# Shaping a minibinder for a bacterial phosphatase-like domain

The target is a bacterial protein annotated as a beta-lactamase hydrolase-like protein with a phosphatase-like domain. The sequence used here may be just one domain of it.

Target sequence: MTTTKKLTDTLFVAEQLQPEDMAELAKAGFKMVINNRPDGEDENQPSSAEMAAAAEAAGLEYAHQPVVGSNISETDIDGFDAIVSLAETPVLAFCRTGTRSTMLWALTQASEQDNARILATAEQAGYDLSGLVERLDQRRGQ

The site lies mainly along one target helix, which runs from the polar and acidic Glu74, Thr75, Asp78 and Asp81 to the largely nonpolar Ala82, Ile83, Ser85 and Leu86. Around it are the target's Met32 and Glu61 on strands, Glu88 in a loop and Arg139 on another helix.

The starting design is an arginine-rich minibinder of 67 residues: QEERYFRRLLRRILRVARKYGISPRKFRKFRRAFRRAMRRGDPEVLEIIFRRFFRRIKRARRRRRRQ

Here is the predicted structure of the unmutated complex.
Amino acid sequence: MTTTKKLTDTLFVAEQLQPEDMAELAKAGFKMVINNRPDGEDENQPSSAEMAAAAEAAGLEYAHQPVVGSNISETDIDGFDAIVSLAETPVLAFCRTGTRSTMLWALTQASEQDNARILATAEQAGYDLSGLVERLDQRRGQ
Amino acid sequence: QEERYFRRLLRRILRVARKYGISPRKFRKFRRAFRRAMRRGDPEVLEIIFRRFFRRIKRARRRRRRQ
């Protein structure tokens, strides 16, 4: 079973899941899985279609919102916020390592809490987002 | 124009949400997401918002038919 890493009571992140993980996630009480990884990043990566089929079979809602880590747009952040805000909870978001999913969450939080709290939450989940501070400030100033 | 269209759509969605008993908390989250997407002029995000909302309505309609 892939390790889930808590950001909030309603949102968790993980590294790349396998289709077989979906049944265990459903048993653990998750309601939705978000895939933030573009198809075809690695040769042996499960496709979004395979992951969607596995989620459906397990009774999980599924969304594919691919994000390229070097180019996270405002549309990506707003889209992620909309999906998480409107989902039944808890939600699990994944990418290759969990980092992109955590960055998306962090950026949605820029207008809600200060950088120190955002970074500390990410660090407790195992993600060092210290390089995101300038981007958090830009988002907050919007 | 676009703003007037989306305000009308939001009012219609409110009526549908009340009909199917969608919680006030979820509706407030929908309105917040909708307003942000409108302010930014982002049609992709608006599409995501409407898709998520109509999935809830579809599920609520199925439950009513089975009962």
């Amino acid at each position: 079973m892939t390790t889930t890493k808590k950001l909030t009571d309603t949102l968790f992140v993980a590294e790349q899941l396998q289709p077989e993980d979906m049944a265990e996630l459903a048993k653990a009480g998750f309601k939705m899985v978000i895939n933030n990884r573009p198809d075809g990043e690695d040769e042996n990566q499960p496709s979004s279609a395979e992951m969607a089929a596995a989620a459906e079979a397990a009774g999980l809602e599924y969304a594919h919102q691919p994000v390229v880590g070097s180019n996270i747009s405002e549309t990506d952040i707003d889209g992620f916020d909309a999906i998480v805000s409107l989902a039944e909870t808890p939600v699990l978001a994944f990418c290759r390592t969990g980092t992109r999913s955590t960055m998306l969450w962090a950026l949605t939080q820029a207008s809600e809490q200060d950088n120190a709290r955002i970074l500390a939450t990410a660090e407790q989940a195992g993600y060092d987002l210290s390089g995101l501070v300038e981007r958090l400030d830009q988002r907050r100033g919007q | 124009q676009e703003e007037r269209y989306f305000r009308r759509l939001l009012r219609r969605i409110l009526r549908v949400a009340r009909k199917y008993g969608i919680s006030p908390r979820k509706f407030r989250k929908f309105r917040r997401a909708f307003r942000r997407a409108m302010r930014r002029g982002d049609p992709e995000v608006l599409e995501i918002i409407f898709r998520r909302f109509f999935r809830r309505i579809k599920r609520a309609r199925r439950r009513r038919r089975r009962q």

It meets the target with its second and third helices and the loop between them. Each variant is made from the running best and compared with it, and all mutations are in the binder. The structures and binding outcomes described here come from computation, and none is measured.

## 1. What happens with glutamate in place of Arg59?

The score is about the same, so the starting design remains the running best. Arg59, on the binder's third helix, forms a salt bridge with target Glu88. Glutamate gives that up and sits near the like-charged target Glu61, while binder Arg56 gains a salt bridge to Glu61 that may offset the cost.

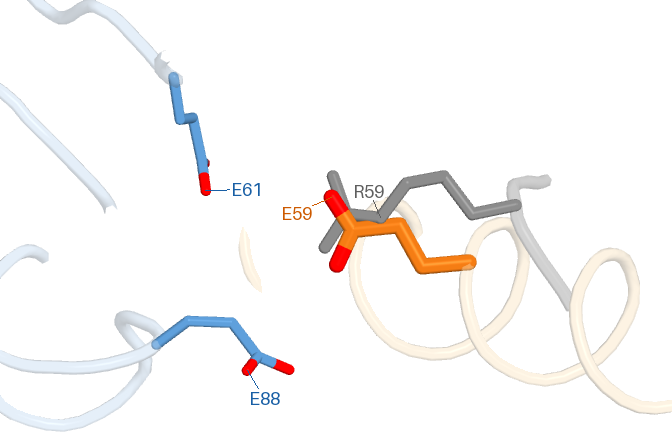
Glutamate (orange) in place of Arg59 (gray), with target Glu61 and Glu88 in blue. In every panel, a dashed line is a polar contact in that particular model; the discussion ignores those that don't recur across predictions.

## 2. What follows from asparagine in place of Asp42 and histidine in place of Arg55?

This variant is roughly level with the running best and is not kept. In the binder's loop, Asn42 retains the hydrogen bond to target Thr75 and removes a negative charge near target Asp78, but no longer rests against Thr75. On the third helix, His55 only grazes target Glu61, where arginine makes a salt bridge. Binder Arg56 gains a bridge to target Glu88 as binder Arg40 loses one to target Glu74, so gains and losses may cancel.

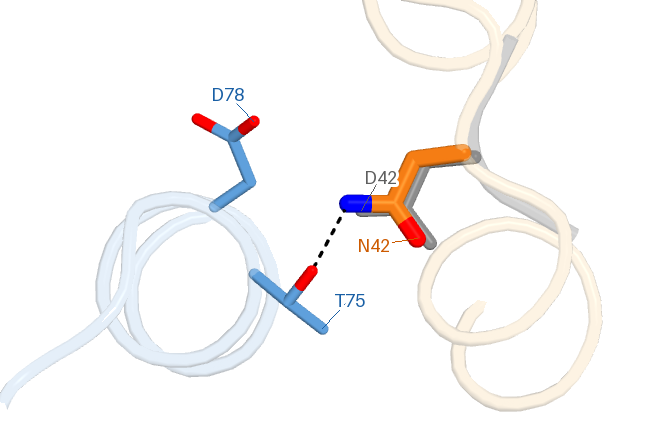
Asparagine in place of Asp42, beside target Thr75 and Asp78.

## 3. How does the design fare with proline in place of Ser23 and threonine in place of Glu44?

The score hardly moves, and neither mutation is carried forward. Binder position 23 lies in a loop and has no lasting contact with the target as either residue. On the third helix, threonine leans on target Thr75 as glutamate does, which suggests that this contact needs no charge.

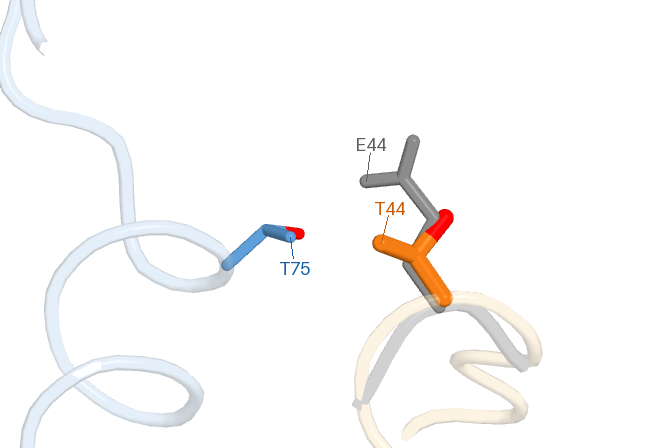
Threonine in place of Glu44, next to target Thr75.

## 4. What about arginine in place of Phe30 and leucine in place of Arg36?

The variant is far inferior by the score and is dropped. Both mutations are on the second helix, where Phe30 lies against target Leu86 and Arg36 sits near the like-charged target Arg139. The mutated binder cannot be placed reliably on the target, so its contacts are unknown. Putting a charge against a leucine is a plausible cost, but the two mutations are not separated here.

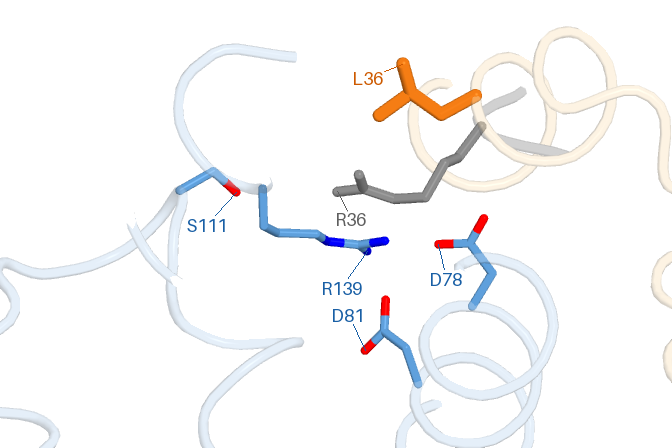
Leucine in place of Arg36, overlaid on the earlier design's pose, with target Asp78, Asp81 and Arg139.

## 5. What does asparagine in place of Arg40 do?

By the score, this single mutation is far inferior, and the arginine stays. From the end of the second helix, Arg40 forms salt bridges with target Glu74 and Asp78 and a hydrogen bond with target Gln142, despite the nearby positive charge of target Arg139. The variant has no dependable modelled pose. Asparagine, short and neutral, probably lacks both the reach and the charge to hold this acidic patch.

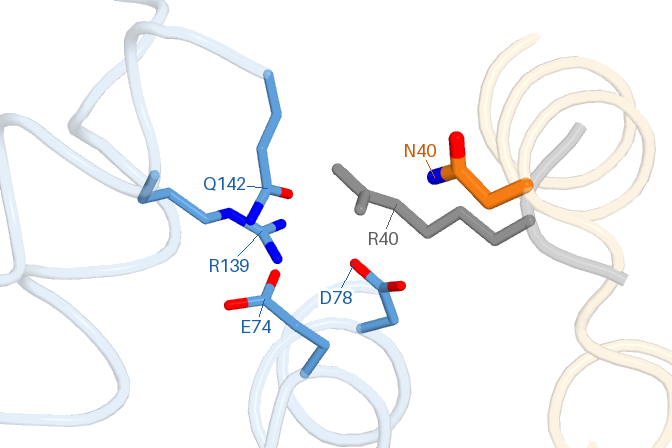
Asparagine in place of Arg40, overlaid on the earlier design's pose, with target Glu74, Asp78, Arg139 and Gln142.

## 6. How does histidine in place of Phe30 compare?

It is inferior by a wide margin in the score and is set aside. Phe30 gives target Leu86 a nonpolar partner, whereas with histidine the binder's placement becomes uncertain. Both variants with a polar residue here fare badly, suggesting a need for hydrophobic bulk, either to cover Leu86 or to support the binder's own helices.

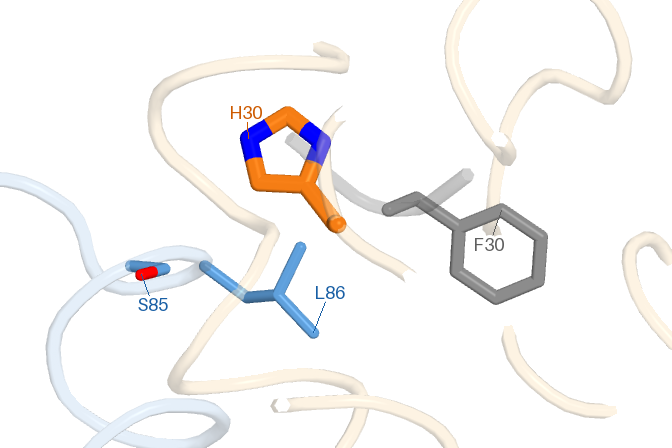
Histidine in place of Phe30, overlaid on the earlier design's pose, near target Ser85 and Leu86.

## 7. What happens with histidine in place of Ala33?

The variant is far superior by the score and becomes the running best. Ala33, on the second helix, scarcely reaches target Ala82. Histidine fits against target Asp81, Ala82 and Ser85 and forms a hydrogen bond with Ser85. The ring appears to fill space that alanine leaves empty, with a flat face for packing and nitrogens suited to a partly polar surface.

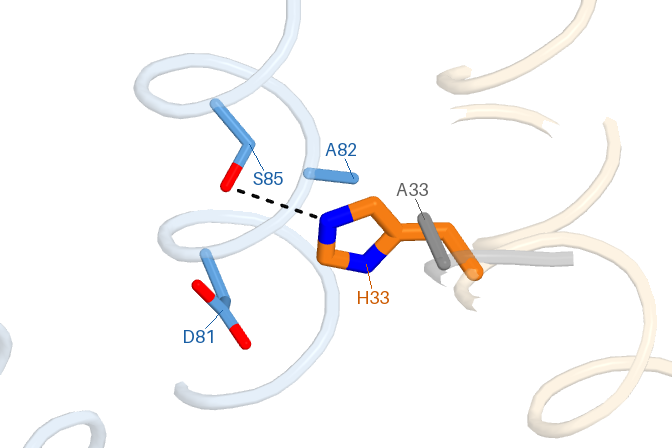
Histidine in place of Ala33, with target Asp81, Ala82 and Ser85.

## 8. What follows from threonine in place of His33 and leucine in place of Arg52?

The score rates this pair far inferior, so the His33 design stands. Threonine makes a hydrogen bond to target Asp81 and still meets target Ala82, but loses the contacts with target Ser85. On the third helix, Arg52 lies against target Met32 and Leu86 and pairs with target Glu61, while leucine only brushes the target's Met32, Glu61 and Ile83. Binder Arg56 takes over from Arg55 in bridging to that glutamate. Given the previous variant, losing the histidine is a likely cause, although leucine may contribute.

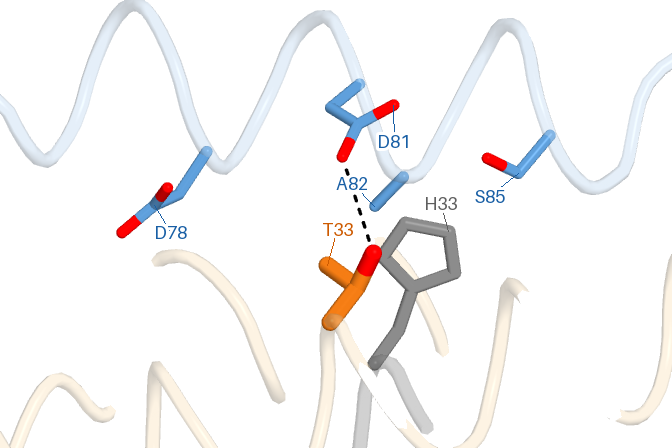
Threonine in place of His33, with target Asp78, Asp81, Ala82 and Ser85.

## 9. How does the design fare with glutamine in place of Ile49 and leucine in place of Arg59?

It is far inferior by the score, and both mutations are discarded. In the running best, these third-helix residues make only glancing contacts, Ile49 with target Ala82 and Leu86, and Arg59 with target Glu61. No reliable pose emerges for the variant, and the old contacts do not explain so large a drop. One possibility is that polar glutamine disturbs packing within the binder.

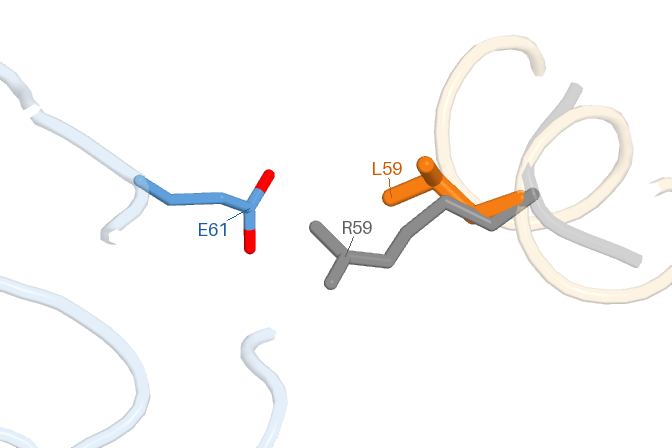
Leucine in place of Arg59, overlaid on the earlier design's pose, near target Glu61.

## 10. What does threonine in place of Glu44 do alone?

The score is essentially unchanged, and Glu44 is retained. Either side chain rests against target Thr75, as in variant 3. This position at the start of the third helix seems to accept a shorter, neutral residue without benefiting from it.

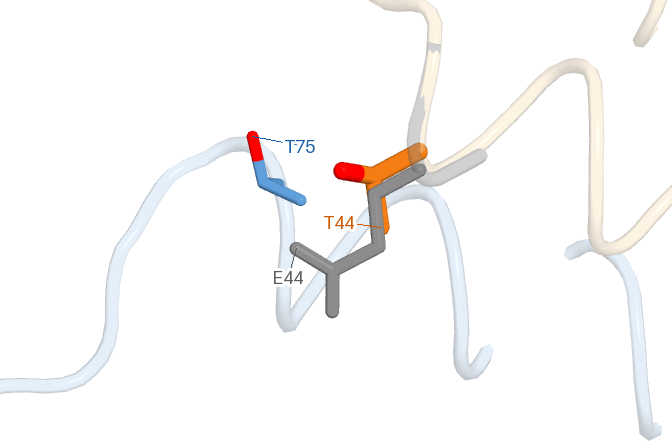
Threonine in place of Glu44, beside target Thr75.

## 11. What about phenylalanine in place of Ile49?

This mutation proves far inferior by the score and is not adopted. Ile49 lies just within reach of target Ala82 and Leu86, and with phenylalanine there is no trustworthy pose from which to read new contacts. Hydrophobic character alone is evidently not enough. The large ring may crowd the binder's core or the target helix.

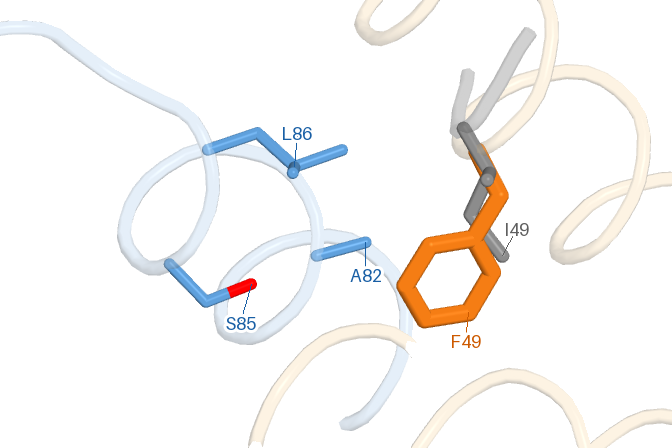
Phenylalanine in place of Ile49, with target Ala82, Ser85 and Leu86.

## 12. What happens with leucine in place of Val45 and valine in place of Ile49?

The pair is superior by the score and joins His33 in a new running best. On the third helix, Val45 contacts target Thr75 and Asp78, while leucine keeps only Asp78. Val49, like isoleucine, just skims target Ala82 and Leu86.

The new contacts appear nearby, where binder Ile48 settles against target Gly79 and binder Phe53 against target Leu86. Binder Asp42 is also no longer close to the like-charged target Asp78, though binder Arg52 loses target Met32 and binder Arg55 loses its bridge to target Glu61. A small reseating of the helix could explain the gain, which cannot be assigned to either mutation alone.

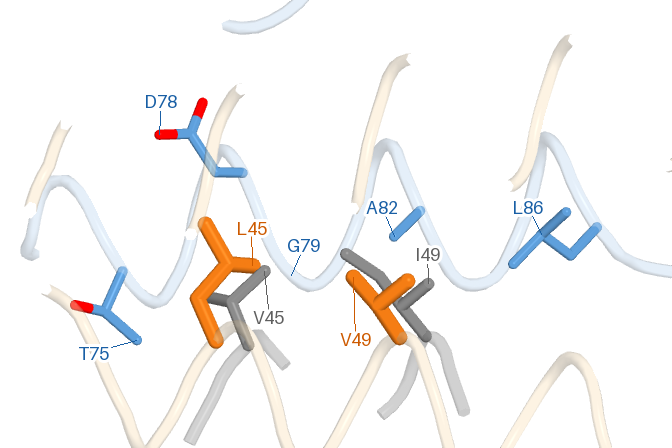
Leucine in place of Val45 and valine in place of Ile49, with target Thr75, Asp78, Gly79, Ala82 and Leu86.

## 13. How do valine in place of Glu44 and alanine in place of Arg52 compare?

Together they about match the running best, which stays as it is. Valine preserves the contact with target Thr75. Alanine gives up the salt bridge to target Glu61 but, like arginine, sits against target Ile83 and Leu86. Its neighbours may compensate, as binder Arg55 now meets target Met32 and binder Arg56 meets target Leu86 and Glu88.

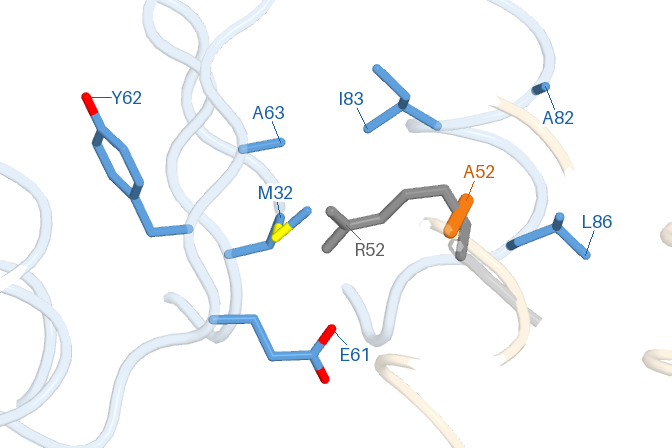
Alanine in place of Arg52, with target residues including Met32, Glu61, Ile83 and Leu86.

## 14. What follows from glutamate in place of Asp42 and tyrosine in place of Phe53?

By the score the result is far inferior, and it is left behind. In the loop, Asp42 lies against target Thr75 and hydrogen-bonds to it, whereas the longer glutamate hardly touches it. On the third helix, Phe53 covers target Leu86, but tyrosine finds no consistent contact. Binder Lys26, Glu44 and Ile48 also lose contacts, although others form elsewhere. Extra length in the loop or a hydroxyl in a nonpolar setting could each be responsible.

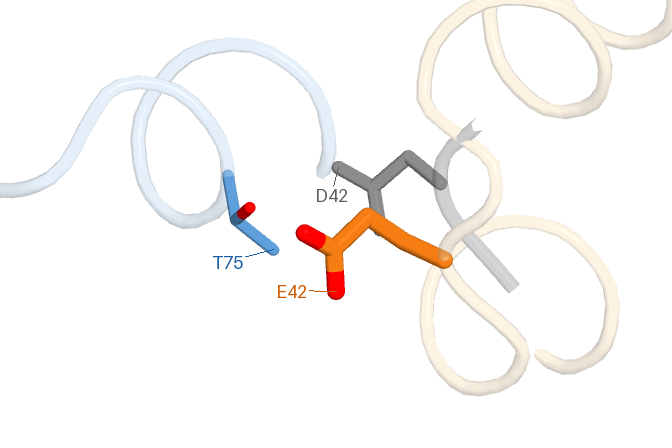
Glutamate in place of Asp42, near target Thr75.

## 15. What does alanine in place of Arg52 do alone?

There is little to choose between the two by the score, so Arg52 remains. Alanine keeps the contact with target Leu86 but loses target Ile83 and the salt bridge to target Glu61. Binder Arg59 now pairs with that glutamate, and binder Arg55 reaches target Met32. The arginines along this helix seem able to stand in for one another.

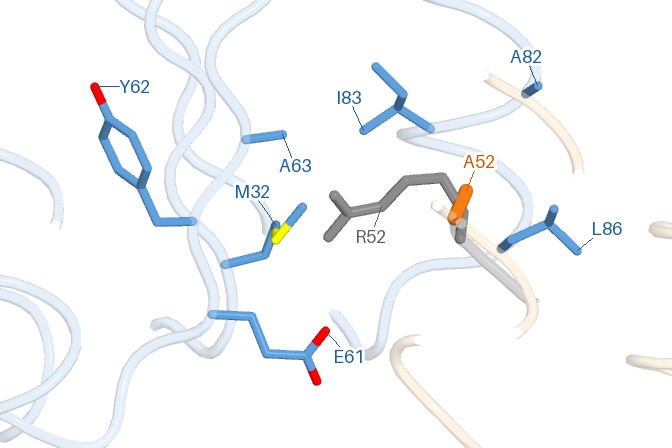
Alanine in place of Arg52, among target Met32, Glu61, Ile83 and Leu86.

## 16. What about asparagine in place of Arg36 and serine in place of Phe53?

This variant comes out far inferior by the score and is not kept. In the running best, Arg36 lies along target Asp78 and forms salt bridges with it and target Asp81, while asparagine offers just a hydrogen bond to Asp78. Small, polar Ser53 scarcely reaches target Leu86, which phenylalanine covers. Charge pairing and hydrophobic packing are lost together, and either may account for the drop.

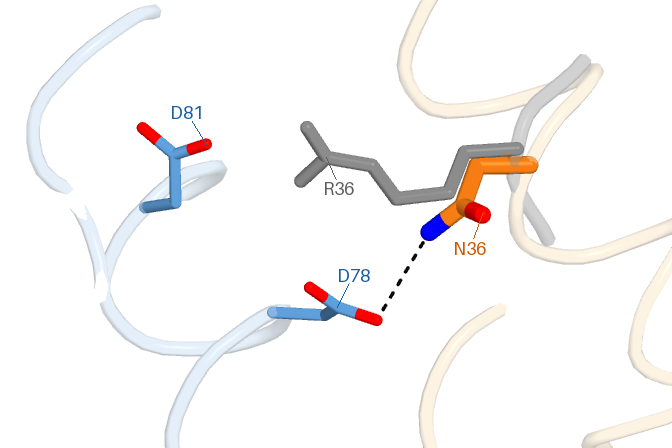
Asparagine in place of Arg36, with target Asp78 and Asp81.

## 17. How does the design fare with leucine in place of Lys58?

The score stays about level, and the running best is unchanged. Neither residue at this third-helix position makes a sustained contact with the target, which probably explains why removing the charge matters so little.

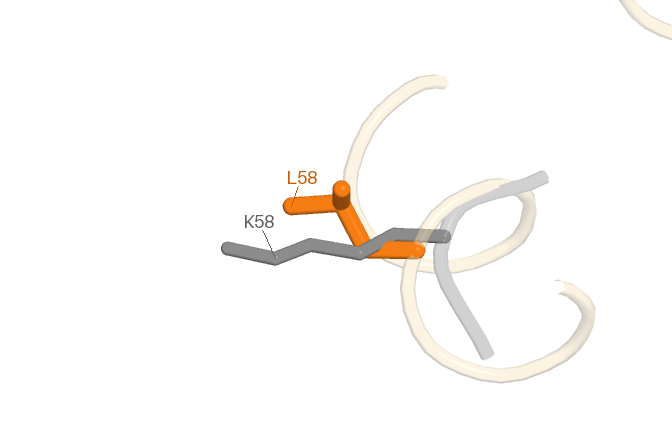
Leucine in place of Lys58, with no target residue close enough to be drawn.

## The resulting design

The overall best is variant 12, with histidine in place of Ala33, leucine in place of Val45 and valine in place of Ile49. It is far superior to the starting design by the score, and its interface is predicted with confidence.

Final sequence: QEERYFRRLLRRILRVARKYGISPRKFRKFRRHFRRAMRRGDPELLEIVFRRFFRRIKRARRRRRRQ

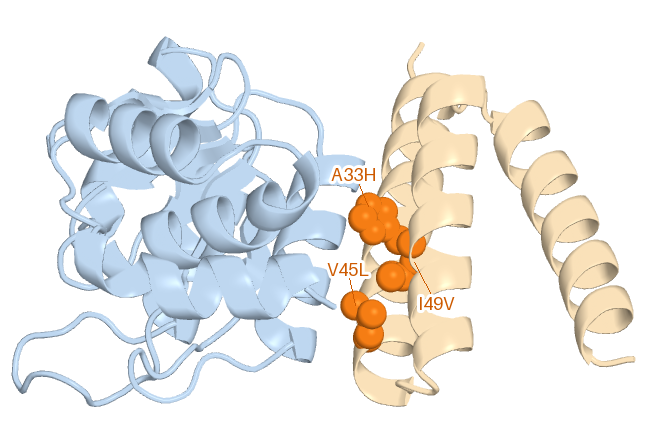
The whole final complex, with the target in pale blue, the binder in pale orange and the side chains that differ from the start as orange spheres.

## What this target wants from a binder

The predictions favor long, positive side chains facing the acidic part of the target helix. Binder Arg40 pairs with target Asp78, and binder Arg36 with target Asp78 and Asp81, though only Arg40 is tested alone. They also favor histidine at binder position 33, where it combines packing with a hydrogen bond to target Ser85 and gives the clearest gain from a single mutation.

Around target Gly79, Ile83 and Leu86, the predictions favor nonpolar binder residues: Phe30, Ile48 and Phe53. Phe30 is supported by a single mutation, Phe53 only by paired ones, and Ile48 only by its contacts. Leu45 and Val49 are favored as a pair, and in the binder's loop Asp42 supplies a hydrogen bond to target Thr75.

Binder positions 23, 44 and 58 tolerate the changes tried, and individual salt bridges from Arg52, Arg55 and Arg59 appear replaceable. For predicted binding, the changes to avoid are a polar residue at binder position 30, a short neutral one at 40 and a bulky ring at 49. With less certainty, since they come paired with other mutations, the same goes for giving up His33, Arg36 or Phe53, lengthening Asp42 or making position 49 polar.